Scientist: The target is a bacterial PRC-barrel domain-containing protein: MRFCDLARKEVINVNDCKCLGNVRDLDFDECDGCIKALIVPGPAKWMGCMGREFEVFIPWCRIVKIGPDIILVDIDEKEAKHKVK

The starting antibody Fv is: VH: QVQLVQSGAEVKKPGASVKVSCKASGYTFTDYPIHWVRQAPGQGLEWMGYISKDGGHQSYHQNFKDRVTMTRDTSISTAYMELSRLRSDDTAVYYCARDATEDGEDLGLGIWGQGTTVTVSS VL: DIVMSQSPSSLSASVGDRVTITCKSSQSGDLSKYASKYVAWYQQKPGKSPKLLIYWVSNRLSGVPDRFSGSGSGTDFTLTISSLQPEDFATYYCQQDLGRLTFGQGTKLEIK

The two are predicted to dock like this:
């Protein structure tokens, strides 16, 4: 699977059936190349268009299923939000 | 050759707990989550929850979240479901199931245990 | 939570009949188009564990006879058995899979 194929899929949180958006970045271990997490950006800052307030960090072990058009994840959204610097 | 073998029937009194085991064989146990589904006599299937592949996360149906605990021991390829504060309406057959077909495709609950009958009577 | 409403609850039919079992999901809104793709059907005979027949609405699992067909879209799903055989008398369940699973209440198919 290529990253663009993964990024085309919508991320759905199984806890509340809400769409979190699409994967736009990965966190991986430089030593072994393993993917540690999927990263879904939060909403853009409207007034400034200067990036995003937060991103959603989804550990690999929290992926429930990768379907043809969705990625089902099981996260606590409050804990998964990381502020972007 | 892929199979899930469950522990034997249990008879319990109201207020007790039961812990059902589910031993996996014929596949890499940590590649798939384990779901638990129960069926009361003459009734339909009721999903209880699942435990993640590595056991680090569980997701429970709202009806059971206060009373159910799902665990797994990867060293013996065994999953467990414990239900506490039993009531008479918890009398059911309890199934474990792997969320994959026999050939490992993630298409649905393709492999089921034989079921464990739990009877709760006063 | 999502509810799968299955009908009829029971059905009497003869060998050779065509039967139709329906299932409706309570899921609506933006996620309904994804939910409508992850529907499965199970067969269960008395004293046995359920058996997966149909996945992703309409796909037969390998080894399932072609007299079984699934269809549906949106919130409405159907299992059809085009010509009943003696081994088809069982209870059938629909299931929606969005990681958390929801079963219909079942349809018992009996010999008339």
């Amino acid at each position: 699977m290529r990253f663009c194929d993964l990024a085309r899929k919508e991320v759905i949180n199984v806890n509340d059936c809400k769409c979190l958006g699409n994967v736009r970045d990965l966190d991986f271990d430089e030593c072994d190349g393993c993917i540690k997490a999927l990263i879904v950006p939060g909403p853009a800052k409207w007034m400034g268009c200067m990036g995003r307030e937060f991103e959603v960090f989804i550990p690999w072990c929290r992926i429930v299923k990768i379907g043809p058009d969705i990625i089902l994840v099981d996260i606590d959204e409050k804990e998964a939000k990381h502020k972007v610097k | 050759q892929v199979q899930l073998v469950q522990s034997g029937a249990e008879v319990k009194k109201p207020g007790a707990s039961v812990k059902v085991s589910c031993k996996a064989s014929g596949y890499t146990f940590t590649d798939y989550p384990i779901h638990w589904v129960r069926q009361a006599p003459g009734q339909g299937l009721e999903w209880m929850g699942y435990i993640s592949k590595d056991g680090g996360h569980q997701s429970y149906h709202q009806n059971f979240k206060d009373r159910v605990t799902m665990t797994r021991d990867t060293s013996i390829s065994t999953a467990y479901m414990e239900l506490s504060r039993l009531r008479s309406d918890d009398t059911a057959v309890y199934y474990c199931a792997r969320d994959a077909t026999e050939d490992g495709e993630d298409l649905g609950l393709g492999i089921w245990g034989q079921g464990t009958t739990v009877t709760v009577s006063s | 939570d999502i509810v799968m409403s299955q009908s009829p609850s029971s059905l009497s039919a003869s060998v050779g009949d065509r039967v139709t079992i329906t299932c409706k999901s309570s899921q609506s809104g933006d996620l309904s188009k994804y939910a409508s793709k992850y529907v499965a059907w199970y067969q269960q005979k008395p004293g046995k564990s359920p058996k997966l027949l149909i996945y992703w609405v309409s796909n037969r699992l390998s080894g399932v006879p072609d007299r079984f067909s699934g269809s549906g879209s949106g919130t409405d799903f159907t299992l059809t058995i085009s010509s009943l055989q003696p081994e088809d008398f069982a209870t059938y369940y629909c299931q929606q899979d969005l990681g958390r699973l929801t079963f219909g209440q079942g349809t018992k198919l009996e010999i008339k």

Where do they meet?

Colleague: H: and L: mark the antibody's heavy and light chains, target residues have no prefix, and numbering is sequential along each chain. H:D99, H:D106 and L:D97 form salt bridges with K65 on a target strand. CDR-H2 meets helical C61 and R62 and strand residues V64 and D74. CDR-L1 covers the P68–D69 loop, I70, E10, I12 and C17. All structures and outcomes here are computed predictions, untested by experiment.

Scientist: What's the binding outcome of the first step, H:S59T/L:Y38L/L:L98I?

Colleague: No meaningful shift is predicted. H:T59 gains a hydrogen bond to D74, while L:L38 loses tyrosine's bond to D69 and trades P68 for L72. L:I98 stays peripheral. Gains and losses may cancel.

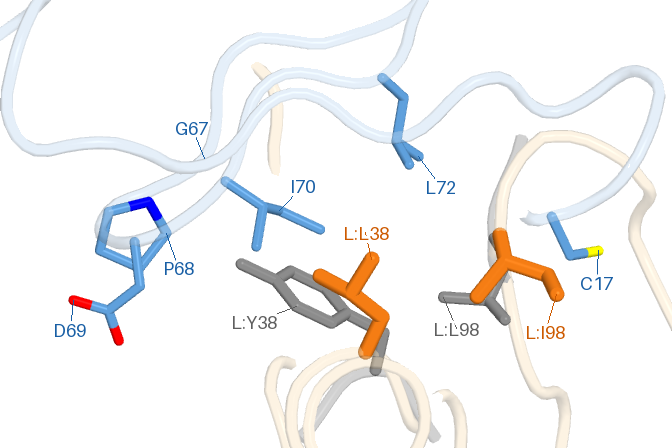
L:Y38L/L:L98I near C17, D69, I70 and L72, with old side chains gray, new ones orange and target residues blue. Each close-up shows one of several predicted models, with close polar atoms joined by dashes; some don't hold up in repeat predictions, and the text doesn't count them.

Scientist: True or false: H:D106P/L:Y34F/L:G99Y strengthens binding.

Colleague: False; predicted binding is essentially unchanged. Proline gives up a salt bridge to K65, and phenylalanine lacks the hydroxyl that bonds to E10. New packing, including L:Y99 against V14, may compensate.

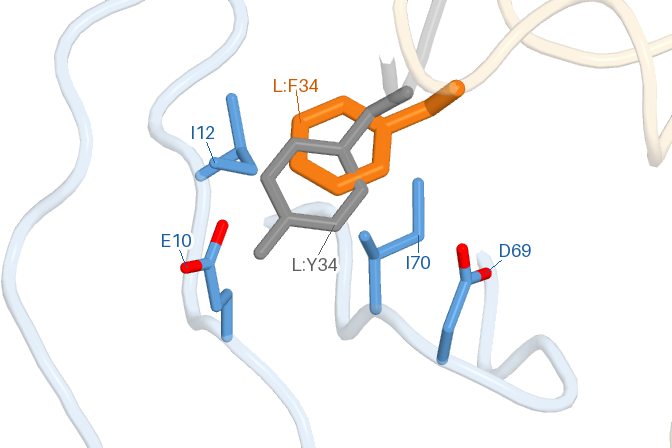
L:Y34F beside E10, I12, D69 and I70.

Scientist: How would H:H57N/L:L98E/L:R100V change engagement with the target?

Colleague: It greatly weakens predicted engagement. H:H57 normally lies against R62 and bonds to D74, while the other two only graze the target. Losing that ring may matter, but the variant cannot be placed reliably.

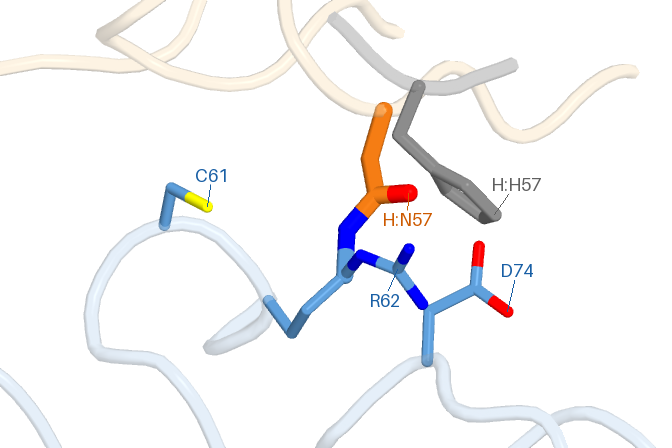
H:H57N beside C61, R62 and D74.

Scientist: Predict the direction in which H:D54G/H:S59V/L:R100T shifts affinity.

Colleague: Downward; predicted affinity drops. Glycine removes the side chain resting on C61, and the other changes alter faint contacts with D74 and V14. The modelled complex is too uncertain to reveal a cause.

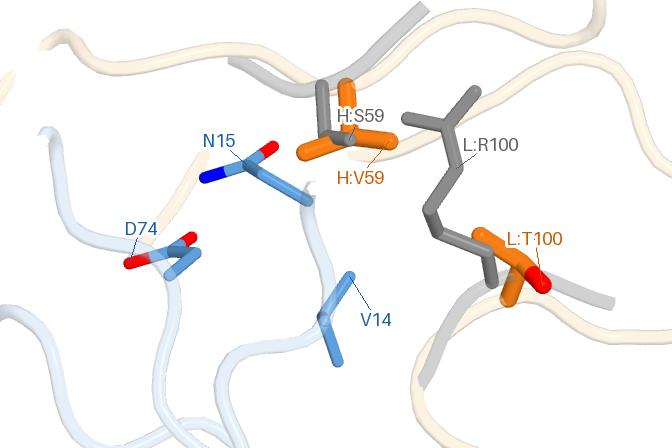
H:S59V/L:R100T near V14, N15 and D74.

Scientist: True or false: relative to the current lead, still the starting design, H:S59D/H:D106L/L:Y38K would favor binding.

Colleague: False; it is predicted to disfavor binding strongly. It removes an acidic partner of K65, replaces the ring against P68 and I70 with a charge, and puts an acid near D74. Any could hurt, but there is no dependable structure to check.

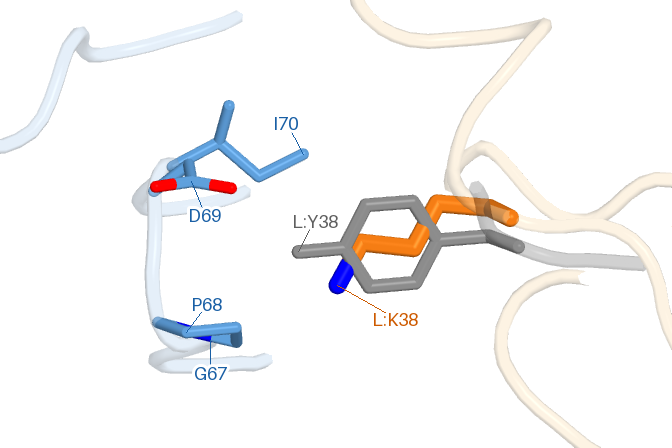
L:Y38K beside P68, D69 and I70.

Scientist: What's the binding outcome of L:Y38M?

Colleague: A predicted improvement, making this the current lead. Methionine gives up the D69 hydrogen bond and P68 contact but fits against K65, G67 and I70. Its flexibility may let neighbors settle: L:K37 reaches P68 and L:W56 reaches G67, although L:Y34 loses its bond to E10.

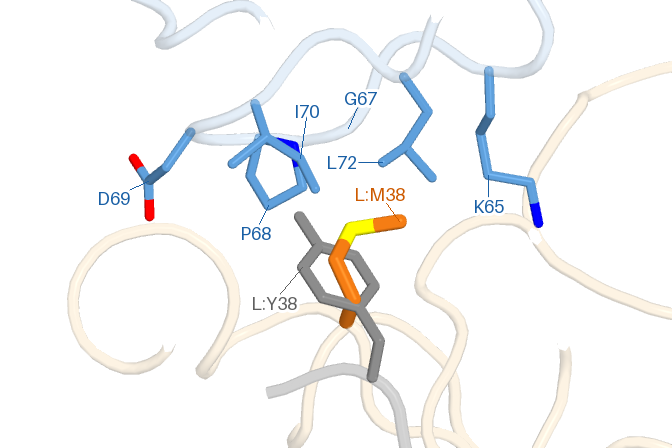
L:Y38M among K65, G67, P68, D69 and I70.

Scientist: True or false: adding L:G99S strengthens binding.

Colleague: False; predicted binding gets weaker. Glycine skims V14, V64 and L72, whereas serine skims V14 and C17. Hydrogen bonds appear elsewhere, but CDR-L1 loses contacts with I12, C19 and P68. Perhaps glycine permits a backbone shape that seats the light chain better.

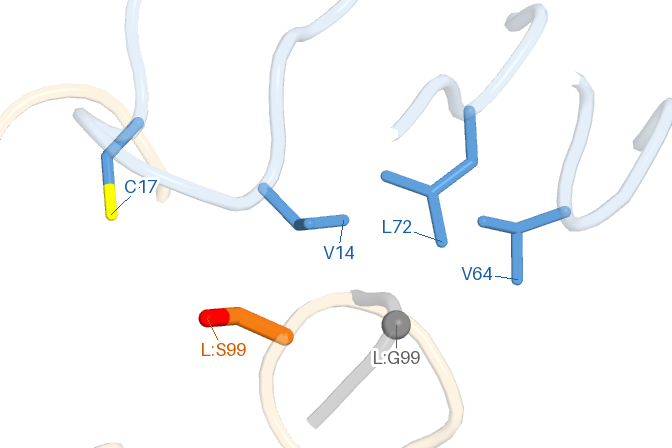
L:G99S near V14, C17, V64 and L72.

Scientist: How would L:A35V/L:M38Y/L:G99A change engagement?

Colleague: It weakens modelled engagement. The restored tyrosine bonds to D69, but L:V35 loses alanine's light touch on I70, and L:A99 only brushes V14 and C17. Replacing glycine may again be costly, though this step doesn't isolate it.

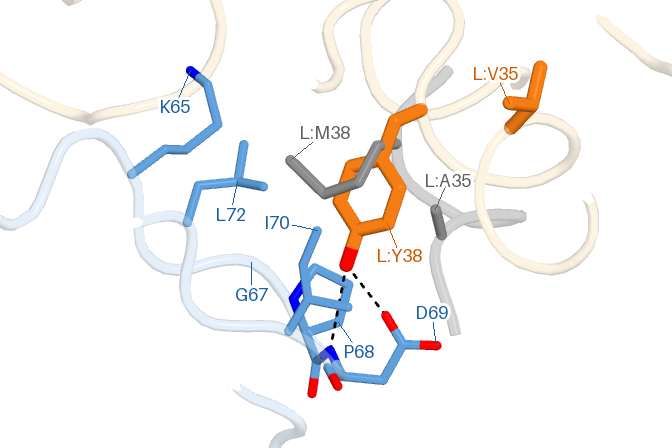
L:A35V/L:M38Y near G67, P68, D69 and I70.

Scientist: Which way does H:K53R/H:T101S/L:M38Y shift affinity?

Colleague: Upward; predicted affinity rises, and all three changes enter the current lead. Where lysine hardly reaches C61 and I63, H:R53 lies against both and hydrogen-bonds to the I63 backbone. L:Y38 bonds to the backbones of D69 and I70, while H:S101, like threonine, makes no lasting contact. Arginine's long reach and hydrogen-bond donors plausibly help, but the contributions aren't separated.

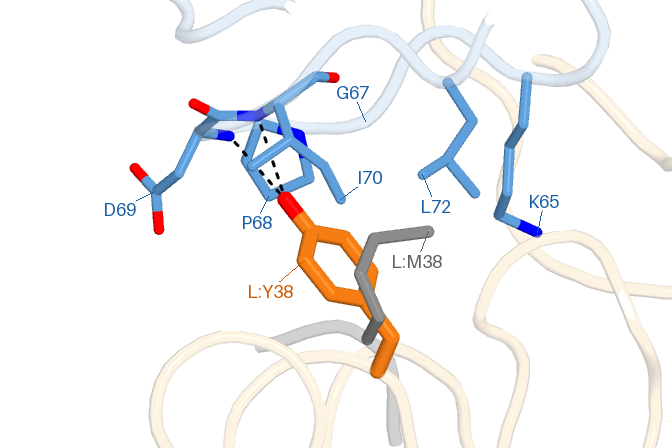
L:M38Y beside G67, P68, D69 and I70.

Scientist: True or false: relative to the current lead, H:R53H would favor binding.

Colleague: False; predicted binding falls sharply. Histidine keeps neither the packing against C61 and I63 nor the backbone bond. The antibody shifts, with H:Y50 losing D74 and H:D54 losing C61. This single change suggests that arginine anchors CDR-H2.

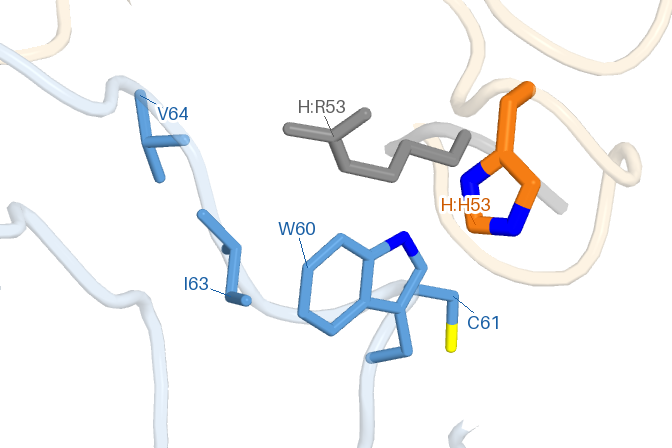
H:R53H near W60, C61, I63 and V64.

Scientist: What's the binding outcome of H:R53H/H:H57F/H:E105L?

Colleague: A large predicted reduction. H:H53 does touch C61 and I63 here, but without the backbone bond. H:F57 still covers R62 and D74 but cannot hydrogen-bond to them, and H:L105 exchanges a K9 salt bridge for contacts with M1 and I66. Packing seems a poor substitute for these polar links.

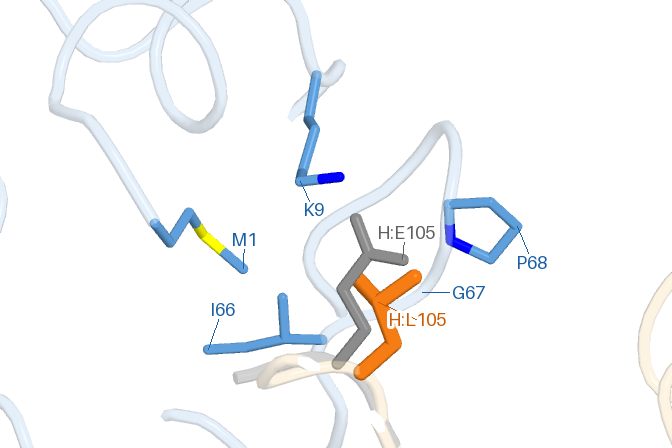
H:E105L near M1, K9, I66 and P68.

Scientist: True or false: H:R53F/H:S59R/L:L98W strengthens binding.

Colleague: False; computed binding gets weaker. H:F53 rests on W60 and C61 but loses the I63 bond. That may outweigh H:R59's new salt bridge to D74 and hydrogen bond to N15. L:W98 stays at the fringe.

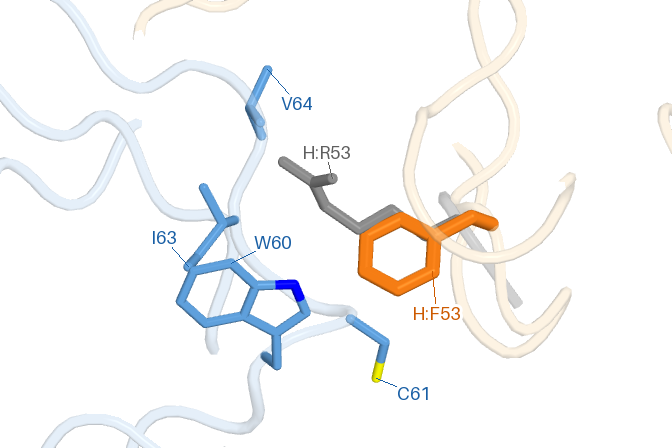
H:R53F beside W60, C61 and I63.

Scientist: How would H:S59T alone change engagement?

Colleague: It leaves predicted engagement about the same. A faint contact with D74 becomes a hydrogen bond, but H:Y50 and H:H57 already bond to that acid, so another donor may add little.

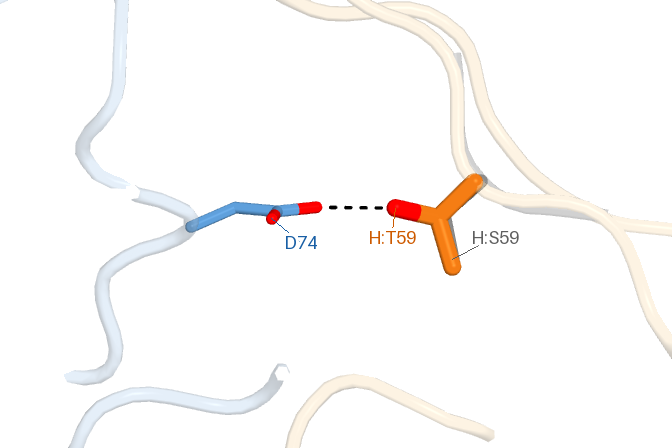
H:S59T beside D74.

Scientist: Predict how L:Y38R/L:D97E/L:G99Q shifts affinity.

Colleague: Downward; predicted affinity drops steeply. The changes remove the ring lying along G67 to I70, lengthen an acid paired with K65, and replace the glycine. No trustworthy arrangement emerges, so the cause remains open.

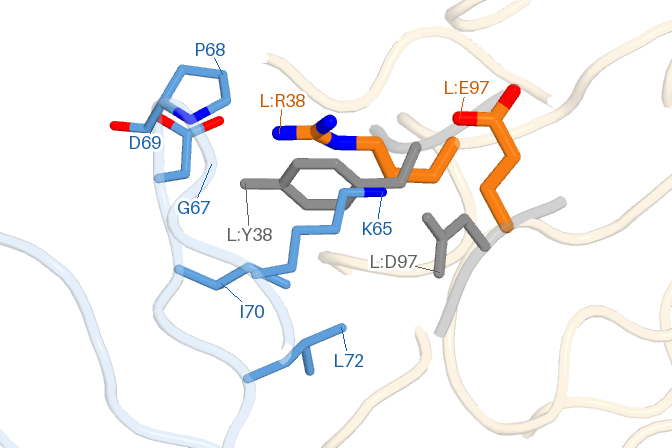
L:Y38R/L:D97E near K65, P68, D69 and I70.

Scientist: True or false: relative to the current lead, H:H57Y/H:D103W/L:Y34L would favor binding.

Colleague: False; it is expected to disfavor binding heavily. In the current lead, H:H57 bonds to R62 and D74, H:D103 grazes M1, and L:Y34 covers I12 and I70. Tyrosine may not fit histidine's spot, but the new contacts are too uncertain to tell.

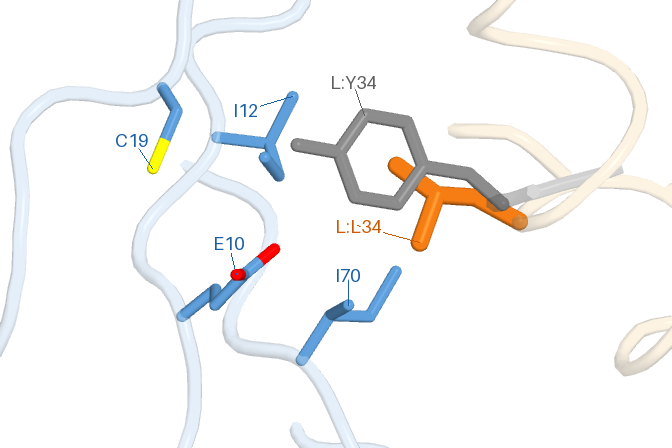
L:Y34L near E10, I12, C19 and I70.

Scientist: What's the binding outcome of H:P33L/L:Y34R/L:A35L?

Colleague: A predicted improvement, and all three changes are kept. L:R34 forms a salt bridge with E10 and retains I12, while L:L35 takes over packing against I70, which alanine doesn't hold. H:L33 contacts V64 as proline does. Matching charge to E10 and a hydrophobic side chain to I70 may outweigh the loss of L:K37's salt bridge to D69.

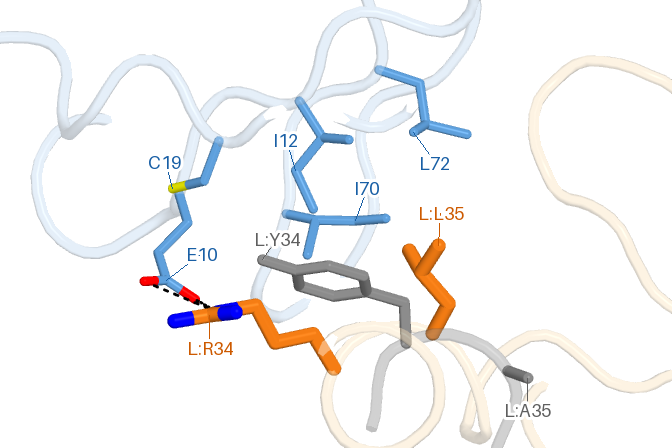
L:Y34R/L:A35L near E10, I12, I70 and L72.

Scientist: Which design comes out best overall?

Colleague: That one, with far better predicted binding than the start. It carries H:P33L/H:K53R/H:T101S/L:Y34R/L:A35L: VH: QVQLVQSGAEVKKPGASVKVSCKASGYTFTDYLIHWVRQAPGQGLEWMGYISRDGGHQSYHQNFKDRVTMTRDTSISTAYMELSRLRSDDTAVYYCARDASEDGEDLGLGIWGQGTTVTVSS VL: DIVMSQSPSSLSASVGDRVTITCKSSQSGDLSKRLSKYVAWYQQKPGKSPKLLIYWVSNRLSGVPDRFSGSGSGTDFTLTISSLQPEDFATYYCQQDLGRLTFGQGTKLEIK

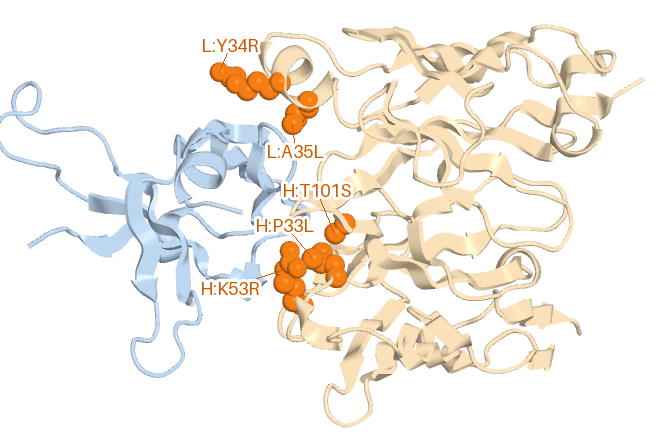
The final complex, with the target pale blue, the binder pale orange and side chains that differ from the start as orange spheres.

Scientist: So what does this target want from a binder?

Colleague: The predictions favor acids around K65, where H:D99 and L:D97 form salt bridges, and complementary charges nearby: H:E105 for K9 and L:R34 for E10. In CDR-H2 they favor hydrogen bonding, most clearly from H:R53 to the I63 backbone, with H:Y50 and H:H57 serving D74. Nonpolar surfaces cover the rest: H:L33 on V64, L:L35 on I70, L:W56 on P68, and tyrosine or methionine at L:38.

They argue against histidine at H:53 and serine in place of L:G99. Less certainly, because those changes come in groups, they also discourage replacing H:H57, putting a positive charge at L:38, or trading established polar links for packing alone.